A phenylalanine on a surface loop marks one edge of this site, beside a strand with accessible backbone and a helix that mixes hydrophobic and charged side chains. The target is a polymerase beta nucleotidyltransferase domain-containing protein from Thermoproteaceae, possibly a single domain of it. All structures and outcomes here are computed predictions, and none has been measured.

Target sequence: MSIRWFNLEPAERERVERILAQLLTSEEKVALAFIFGSFLGGGPFRYIDVAIWLAEEGDPVDAALYAEKLAARLTKAVGIPVDVAVINFGPGWLKHRALRGKPLVVKDEVAYAALWANVIDERLGLAHHGYTQE

Starting minibinder, 67 residues: QITEEEYEKLLDELRKIFKKIYNELEKELKEKYKKNGGPDFDEGEFAFEFYIVIKKVLFYLYYLFFR

Predicted starting complex, target first:
């Protein structure tokens, strides 16, 4: 298997984003979804990073298997490798990276706000304990 | 090499194995943390670390069967 670089024109990038948003919206388990990583940079990339927040997270085993199967379906649909990361039980840095990306699906605005609040609280907690510059 | 159906059956069996390991290991680690009187067992960190291991195994299996 060879690793291929992709470089899409803006119209093609927009079409890929619409397809991903449509498919992720149809996923009953997906409450929030984001694109992040090098795809957003506008230059060459090897795969599309998608973060998902599951409506009901389950255990890490079910989450990993779901993410793998979803990644395969998304890859097939757009013809470009897609990696899917479940962020429900991820560390704060992963959640923050997803949130700074491009939202594709926001079915649950309360969950979206809570996720932002959680990331902000973790940063304030570090500042309170003296780990960050004042 | 293998069919999609055979791959799906393999994933179903792995799901059972991974769940058994996850539950047993979590239980054992909780007992060890209590016994040693050390810091509390971080369930969230354990869940994420186990998730990462599973993703690596799934990637290896995909590479092995679909190259």
């Amino acid at each position: 298997m060879s690793i291929r670089w992709f470089n899409l024109e803006p119209a093609e990038r927009e079409r890929v984003e619409r397809i991903l948003a449509q498919l992720l919206t149809s996923e009953e388990k997906v409450a929030l979804a984001f694109i992040f990583g090098s795809f957003l940079g506008g230059g060459p990339f090897r795969y599309i990073d998608v973060a998902i927040w599951l409506a009901e997270e389950g255990d890490p085993v079910d989450a990993a298997l779901y993410a793998e199967k979803l990644a395969a379906r998304l890859t097939k649909a757009v013809g470009i490798p897609v990696d899917v990361a479940v962020i429900n039980f991820g560390p704060g840095w992963l959640k923050h990276r997803a949130l700074r990306g491009k939202p594709l699906v926001v079915k649950d605005e309360v969950a979206y706000a809570a996720l932002w609040a959680n990331v902000i609280d973790e940063r304030l907690g570090l500042a309170h304990h003296g780990y960050t510059q004042e | 090499q293998i069919t999609e159906e055979e791959y799906e059956k393999l994933l179903d069996e792995l799901r059972k194995i991974f769940k058994k390991i996850y539950n047993e290991l979590e239980k054992e680690l909780k007992e060890k943390y209590k016994k040693n009187g050390g810091p509390d067992f971080d369930e969230g960190e354990f869940a994420f670390e186990f998730y990462i291991v599973i993703k690596k195994v799934l990637f290896y299996l995909y590479y092995l069967f679909f190259r």

The binder engages the site with two helices. On the first, L11, F18 and Y22 cover target L65, V61 and P60, while R15 and K19 pair with target D62. On the second, F48 and Y51 meet the loop phenylalanine, target F89, and K55 reaches the strand. Each candidate is compared with the baseline, the best design so far. Edits always name binder residues.

## Candidate 1: K19R + Y51F

With K19R + Y51F, computed binding is essentially unchanged, and the baseline stays. On the first helix, R19 keeps the salt bridges to target D59 and D62 but leaves V61. On the second, F51 lacks the hydroxyl that bonds to the target's V86 backbone, and trades V86 and F89 for P60. The binder also shifts, so new contacts may offset the losses.

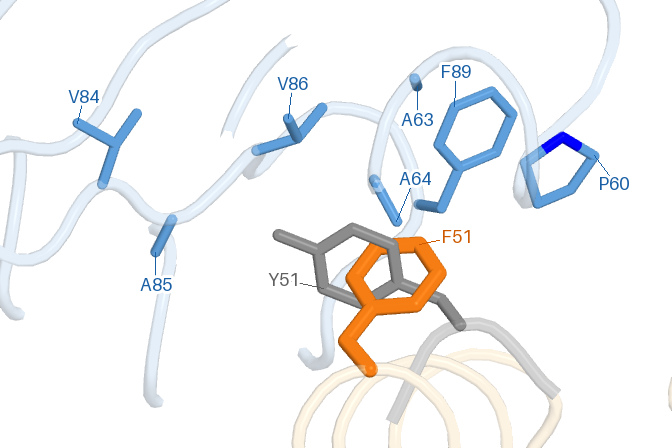
Y51F near target P60, A64, V86 and F89, with the old side chain gray, the new one orange and target residues blue. Each close-up shows one of several predicted models, with close polar atoms joined by dashes; the description keeps to bonds found in a majority of the models.

## Candidate 2: F48A + R67L

F48A + R67L outperforms the baseline in silico and replaces it. F48 lies against target F89, G90, P91 and L94, whereas alanine only grazes F89. At the binder's tail, an arginine that skims target M1 becomes a leucine resting on P81. Binder Y62 gains hydrogen bonds to target T75 and the V82 backbone, and binder F66 reaches A72. The second helix may seat better, though either edit could be responsible.

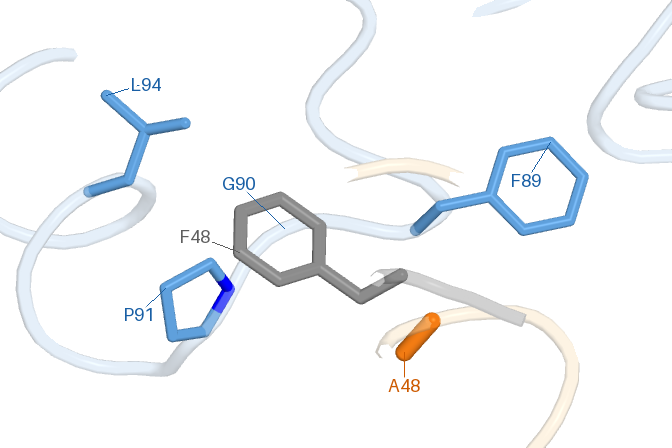
F48A beside target F89, G90, P91 and L94.

## Candidate 3: Y7R

Computed binding goes down with Y7R, which is set aside. This first-helix position swaps a hydrogen bond to target E68 for a salt bridge, but binder Y62 and F66 lose their new contacts. An exposed charge pair may be a poor substitute for a rigid aromatic ring.

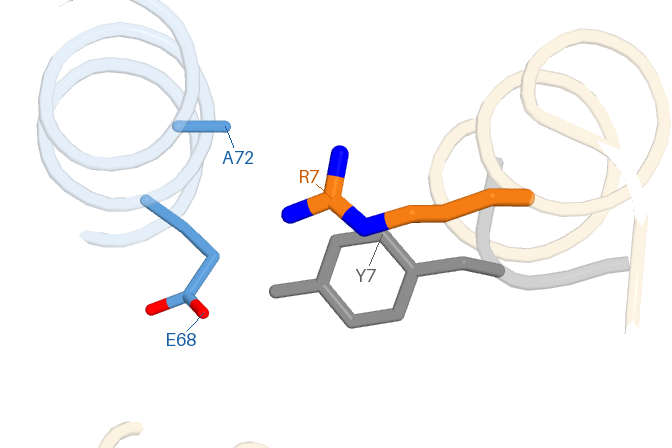
Y7R with target E68 and A72.

## Candidate 4: I54W

I54W underperforms in silico and is dropped. Like isoleucine, the tryptophan covers target V61 and A64 from the second helix, and it adds a hydrogen bond to the V61 backbone. However, binder L11 leaves target K69 and binder Y62 loses its hydrogen bonds, suggesting that the ring is too bulky for close seating.

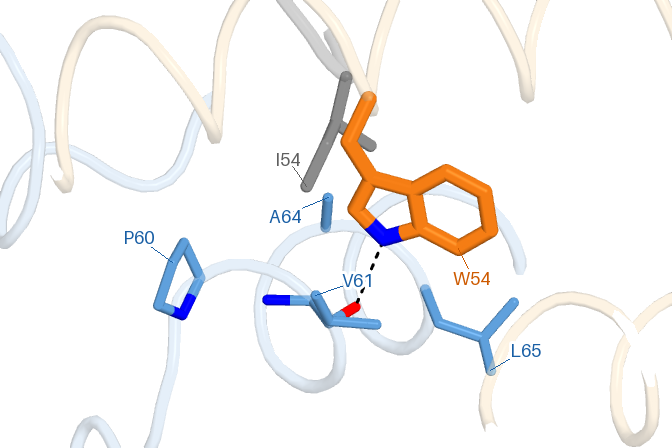
I54W among target P60, V61, A64 and L65.

## Candidate 5: L11M + A48I

The pair L11M + A48I lowers computed binding, so neither edit is kept. L11 spans target L65, E68 and K69, while methionine holds only K69. Isoleucine at 48 makes fuller contact with target F89, but binder Y62 and F66 lose contacts. Either the thinner coverage at 11 or the added bulk at 48 could account for the decline.

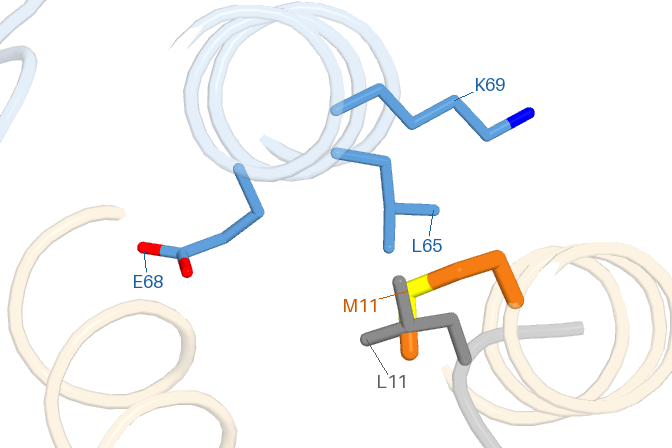
L11M facing target L65, E68 and K69.

## Candidate 6: K19D + K55F

Computed binding falls sharply with K19D + K55F, and the candidate is discarded. It has no reliable pose, so only the old contacts can be read. K19 pairs with target D59 and D62, which an aspartate would be expected to repel. K55 pairs with target D83 and bonds to the V84 backbone, and a phenylalanine side chain can do neither.

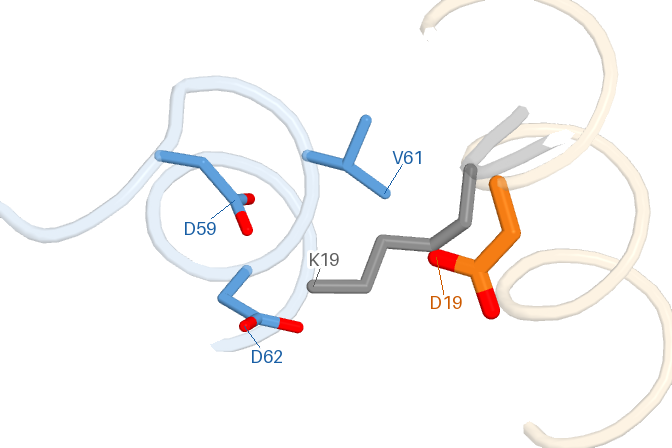
K19D laid onto the baseline pose, with target D59, V61 and D62.

## Candidate 7: L11Q + Y51W

L11Q + Y51W underperforms by a wide margin in silico and is not retained. Its placement on the target is uncertain. Glutamine puts a polar group where leucine covers target L65, and tryptophan may not fit the space Y51 fills among target P60, A64, V86 and F89. The two effects cannot be separated.

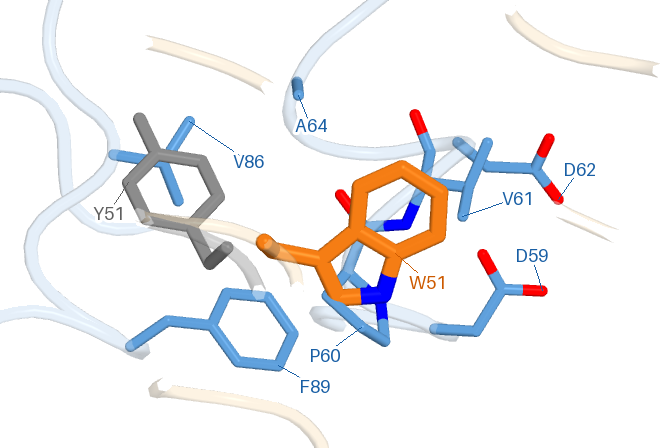
Y51W laid onto the baseline pose, near target P60, A64, V86 and F89.

## Candidate 8: L67Q

L67Q leaves computed binding about level, and the baseline keeps its leucine. The tail residue gives up target P81 and only brushes M1 and S2. In this baseline, the P81 contact appears to contribute little.

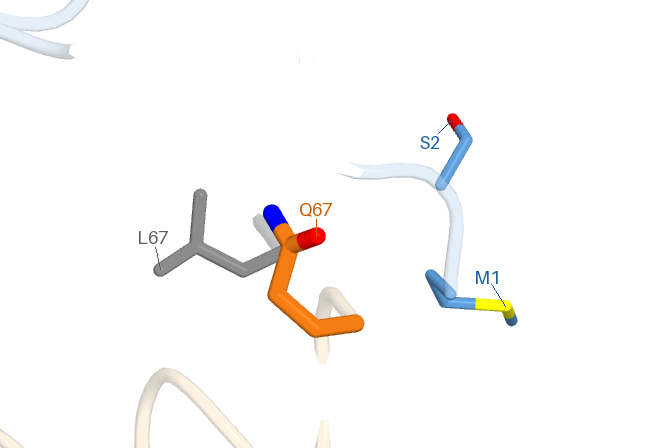
L67Q near target M1 and S2, with the old binder laid onto the new pose.

## Candidate 9: A47R

A47R sends computed binding down and is left behind. From the second helix, arginine keeps alanine's contacts with target P60 and F89, adding a salt bridge to E57 and a hydrogen bond to the G58 backbone. Farther along, binder Y62 and F66 lose their hold, perhaps because the long side chain tilts the helix.

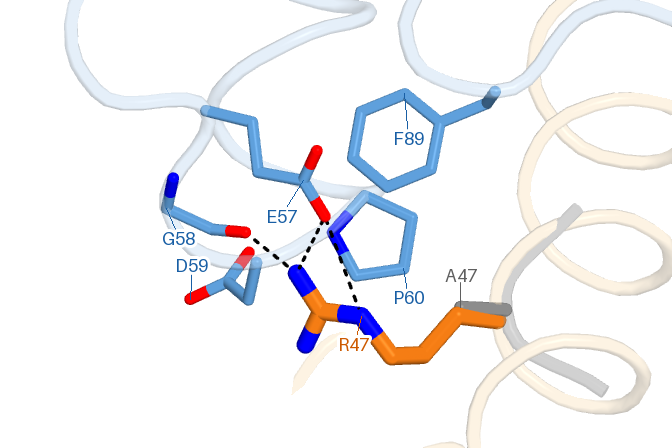
A47R with target E57, G58, P60 and F89.

## Candidate 10: E8Q + Y51V

A large drop in computed binding follows E8Q + Y51V, and the baseline stands. Position 8, on the first helix, hardly meets target K69 in either form. Valine at 51 retains target P60 and A64 but loses V86, F89 and the backbone hydrogen bond. Since phenylalanine is tolerated in candidate 1, the missing ring may matter more than the hydroxyl, although the lost charge at 8 could also contribute.

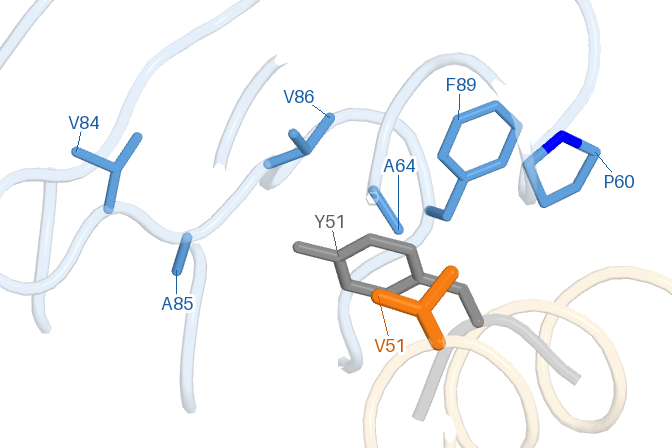
Y51V with target P60, A64, V86 and F89.

## Candidate 11: F18H + A47M

In silico, F18H + A47M underperforms heavily and goes no further. No dependable pose emerges. Histidine is more polar than the phenylalanine covering target V61, and methionine needs more room than alanine beside target P60 and F89. Either could disturb the fit.

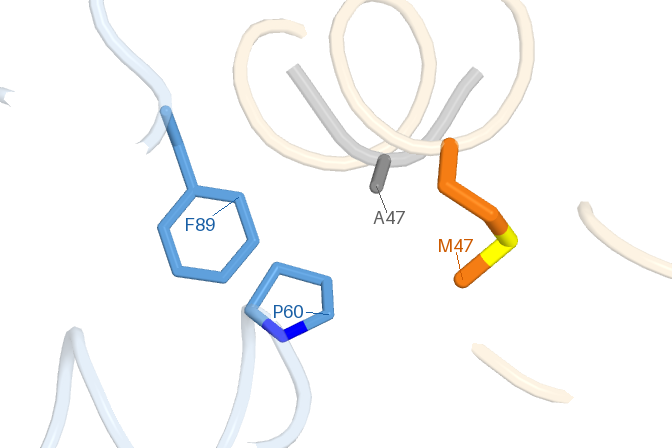
A47M laid onto the baseline pose, beside target P60 and F89.

## Candidate 12: E4V

Computed binding goes up substantially with E4V, which becomes the baseline. Near the start of the first helix, glutamate makes only glancing contact with target K76, while valine settles against both A72 and K76. Binder Y7 also gains A72, binder E8 closes on K69, and binder K55 pairs with E68. A compact hydrophobic group seems to suit the alanine and the lysine's hydrocarbon stem better than an opposite charge does.

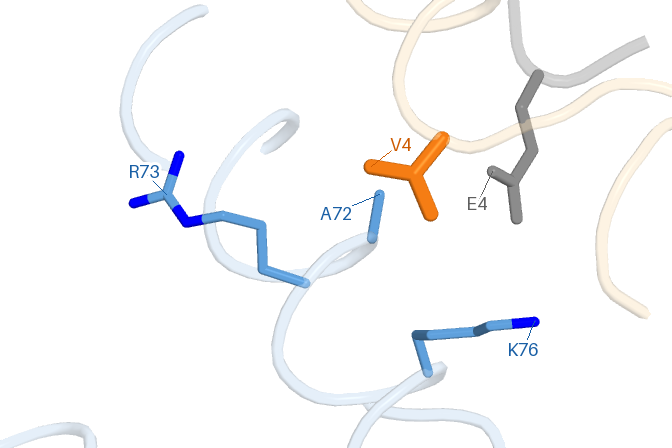
E4V with target A72, R73 and K76, the old binder laid onto the new pose.

## Candidate 13: A48F

Restoring the original residue with A48F underperforms in silico, so alanine stays. The ring regains target F89, G90, P91 and L94, but binder A47 loses F89 and binder L58 loses A64 and L65. Bulk at the loop apparently costs packing elsewhere along the helix, which suggests that F48A contributes to the gain in candidate 2.

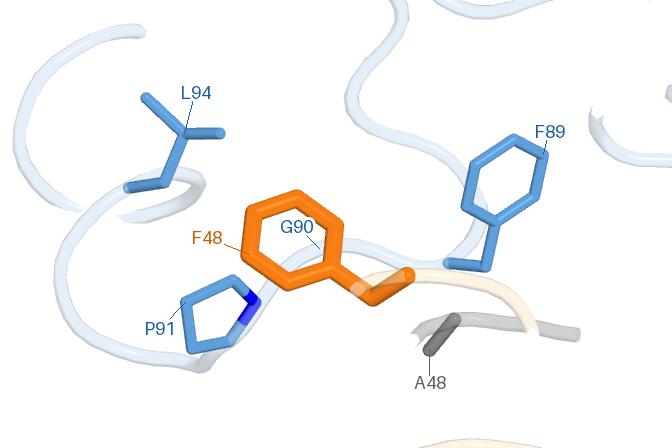
A48F against target F89, G90, P91 and L94.

## Candidate 14: A48F + L67Q

Together, A48F + L67Q take computed binding far below the baseline, and both are dropped. F48 again covers the target's F89 loop. L67, which now rests on target Y47 as well as P81, becomes a glutamine that just skims M1, and binder F59 and Y62 lose contacts. The fall exceeds that for A48F alone, so the tail leucine seems to matter here despite candidate 8.

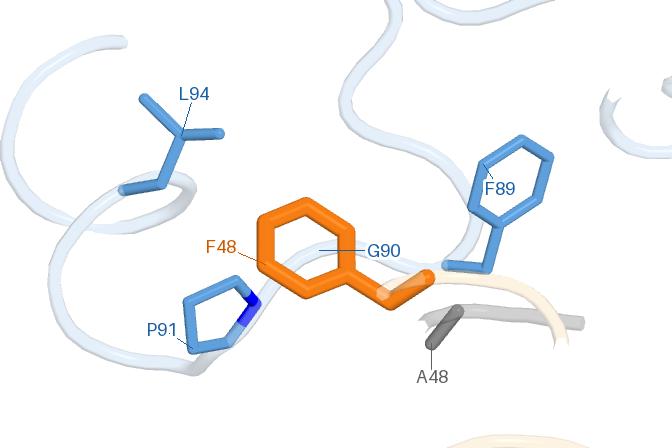
A48F in this candidate, with target F89, G90, P91 and L94.

## Candidate 15: E8Q + K55N

E8Q + K55N brings a steep decline in computed binding and is not adopted. E8 now forms a salt bridge with target R73, which glutamine loses. K55 bridges target E68 and D83 and bonds to the V84 backbone, whereas the shorter, neutral asparagine scarcely reaches V84. Both edits remove charge pairs, so neither can be singled out.

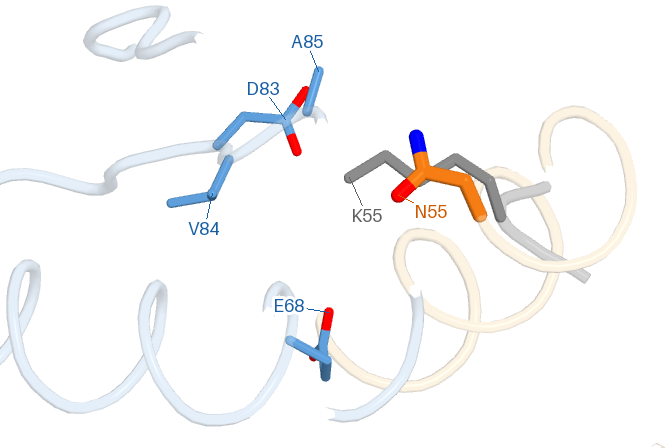
K55N with target E68, D83, V84 and A85.

## Candidate 16: L58M

L58M strongly underperforms the baseline in silico, and leucine remains. On the second helix, L58 fits against target A64, L65 and E68. Methionine loses A64, while binder F59 leaves target D83 and binder L67 leaves target Y47. Leucine's branched shape may be important, though these changes only partly explain so large a drop.

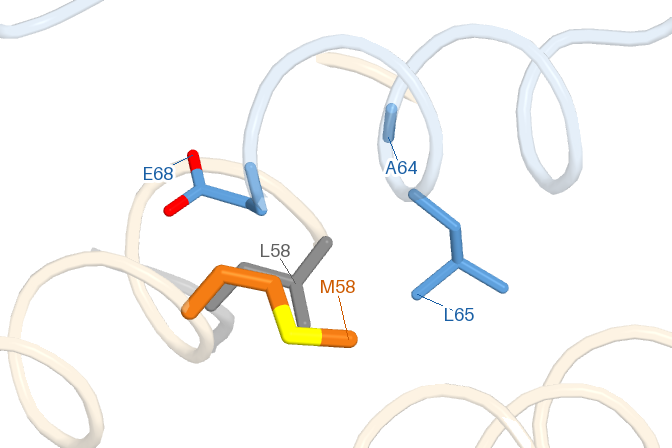
L58M against target A64, L65 and E68.

## Candidate 17: A48N + Y63K

With A48N + Y63K, computed binding goes up, and both edits enter the baseline. Asparagine donates a hydrogen bond to the target's G90 backbone, and binder I52 gains G90 and P91. Late in the second helix, Y63 only brushes target R46, and lysine has no lasting contact. The loop interaction is a plausible cause, but no candidate tests it alone.

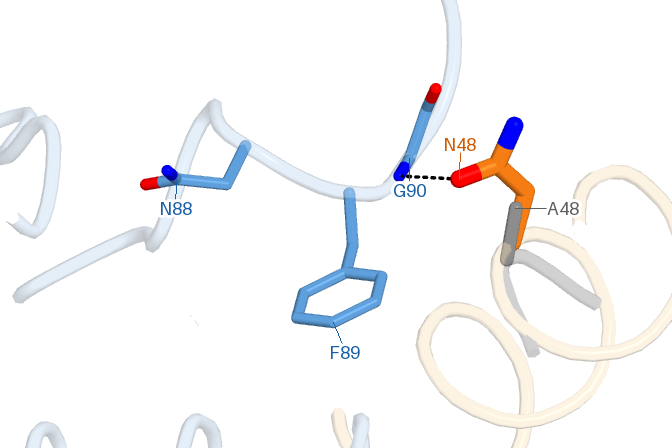
A48N beside target N88, F89 and G90.

## Candidate 18: F18Q + L58V

F18Q + L58V underperforms in silico and is not carried forward. Glutamine still touches target V61, though with a more polar surface. Valine keeps target E68 but loses A64 and L65, presumably because it is too short. Both replacements for L58 give up A64, although F18Q may share the cost here.

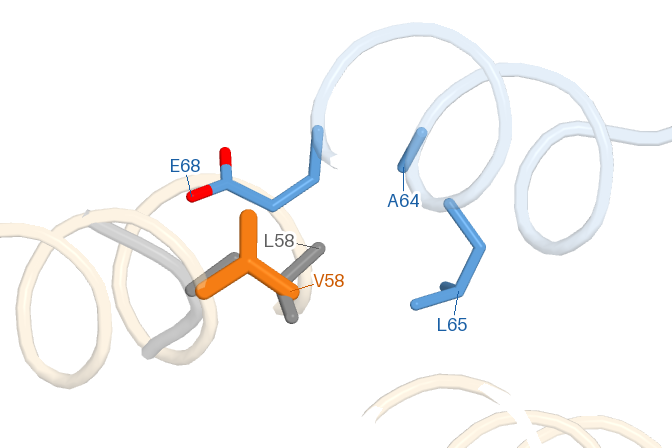
L58V with target A64, L65 and E68.

## The resulting design

Candidate 17 is the best overall. It carries E4V + F48N + Y63K + R67L, far outperforms the starting design in silico and has a confidently predicted interface.

Final sequence: QITVEEYEKLLDELRKIFKKIYNELEKELKEKYKKNGGPDFDEGEFANEFYIVIKKVLFYLYKLFFL

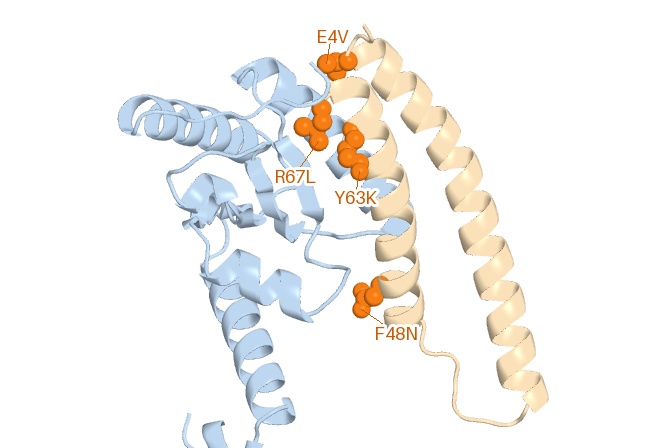
The final complex, with the target pale blue, the binder pale orange and side chains that differ from the start as orange spheres.

## What this target wants

Along the target helix, the predictions favor closely fitted hydrophobic side chains: binder V4 on A72 and K76, L11 and L58 around L65, and F18 and I54 on V61. Binder Y7, bonded to target E68, is preferred over arginine. The evidence is most direct at 4, 7, 54 and 58, where edits are tested alone.

Around that core, the favored design pairs binder K19 with target D59 and D62, K55 with E68 and D83, and E8 with R73. Removing these charges fares poorly, although always alongside another edit. Toward the strand, it uses a single aromatic ring at 51, Y62 bonded to target T75 and the V82 backbone, and L67 on target Y47 and P81.

At the target's F89 loop, the predictions favor alanine at binder position 47 and a modest side chain at 48, either alanine or a backbone-bonding asparagine. They disfavor R47, F48 and W54, each of which adds local contacts while others disappear, so a new contact is best judged by whether the rest of both helices stays seated.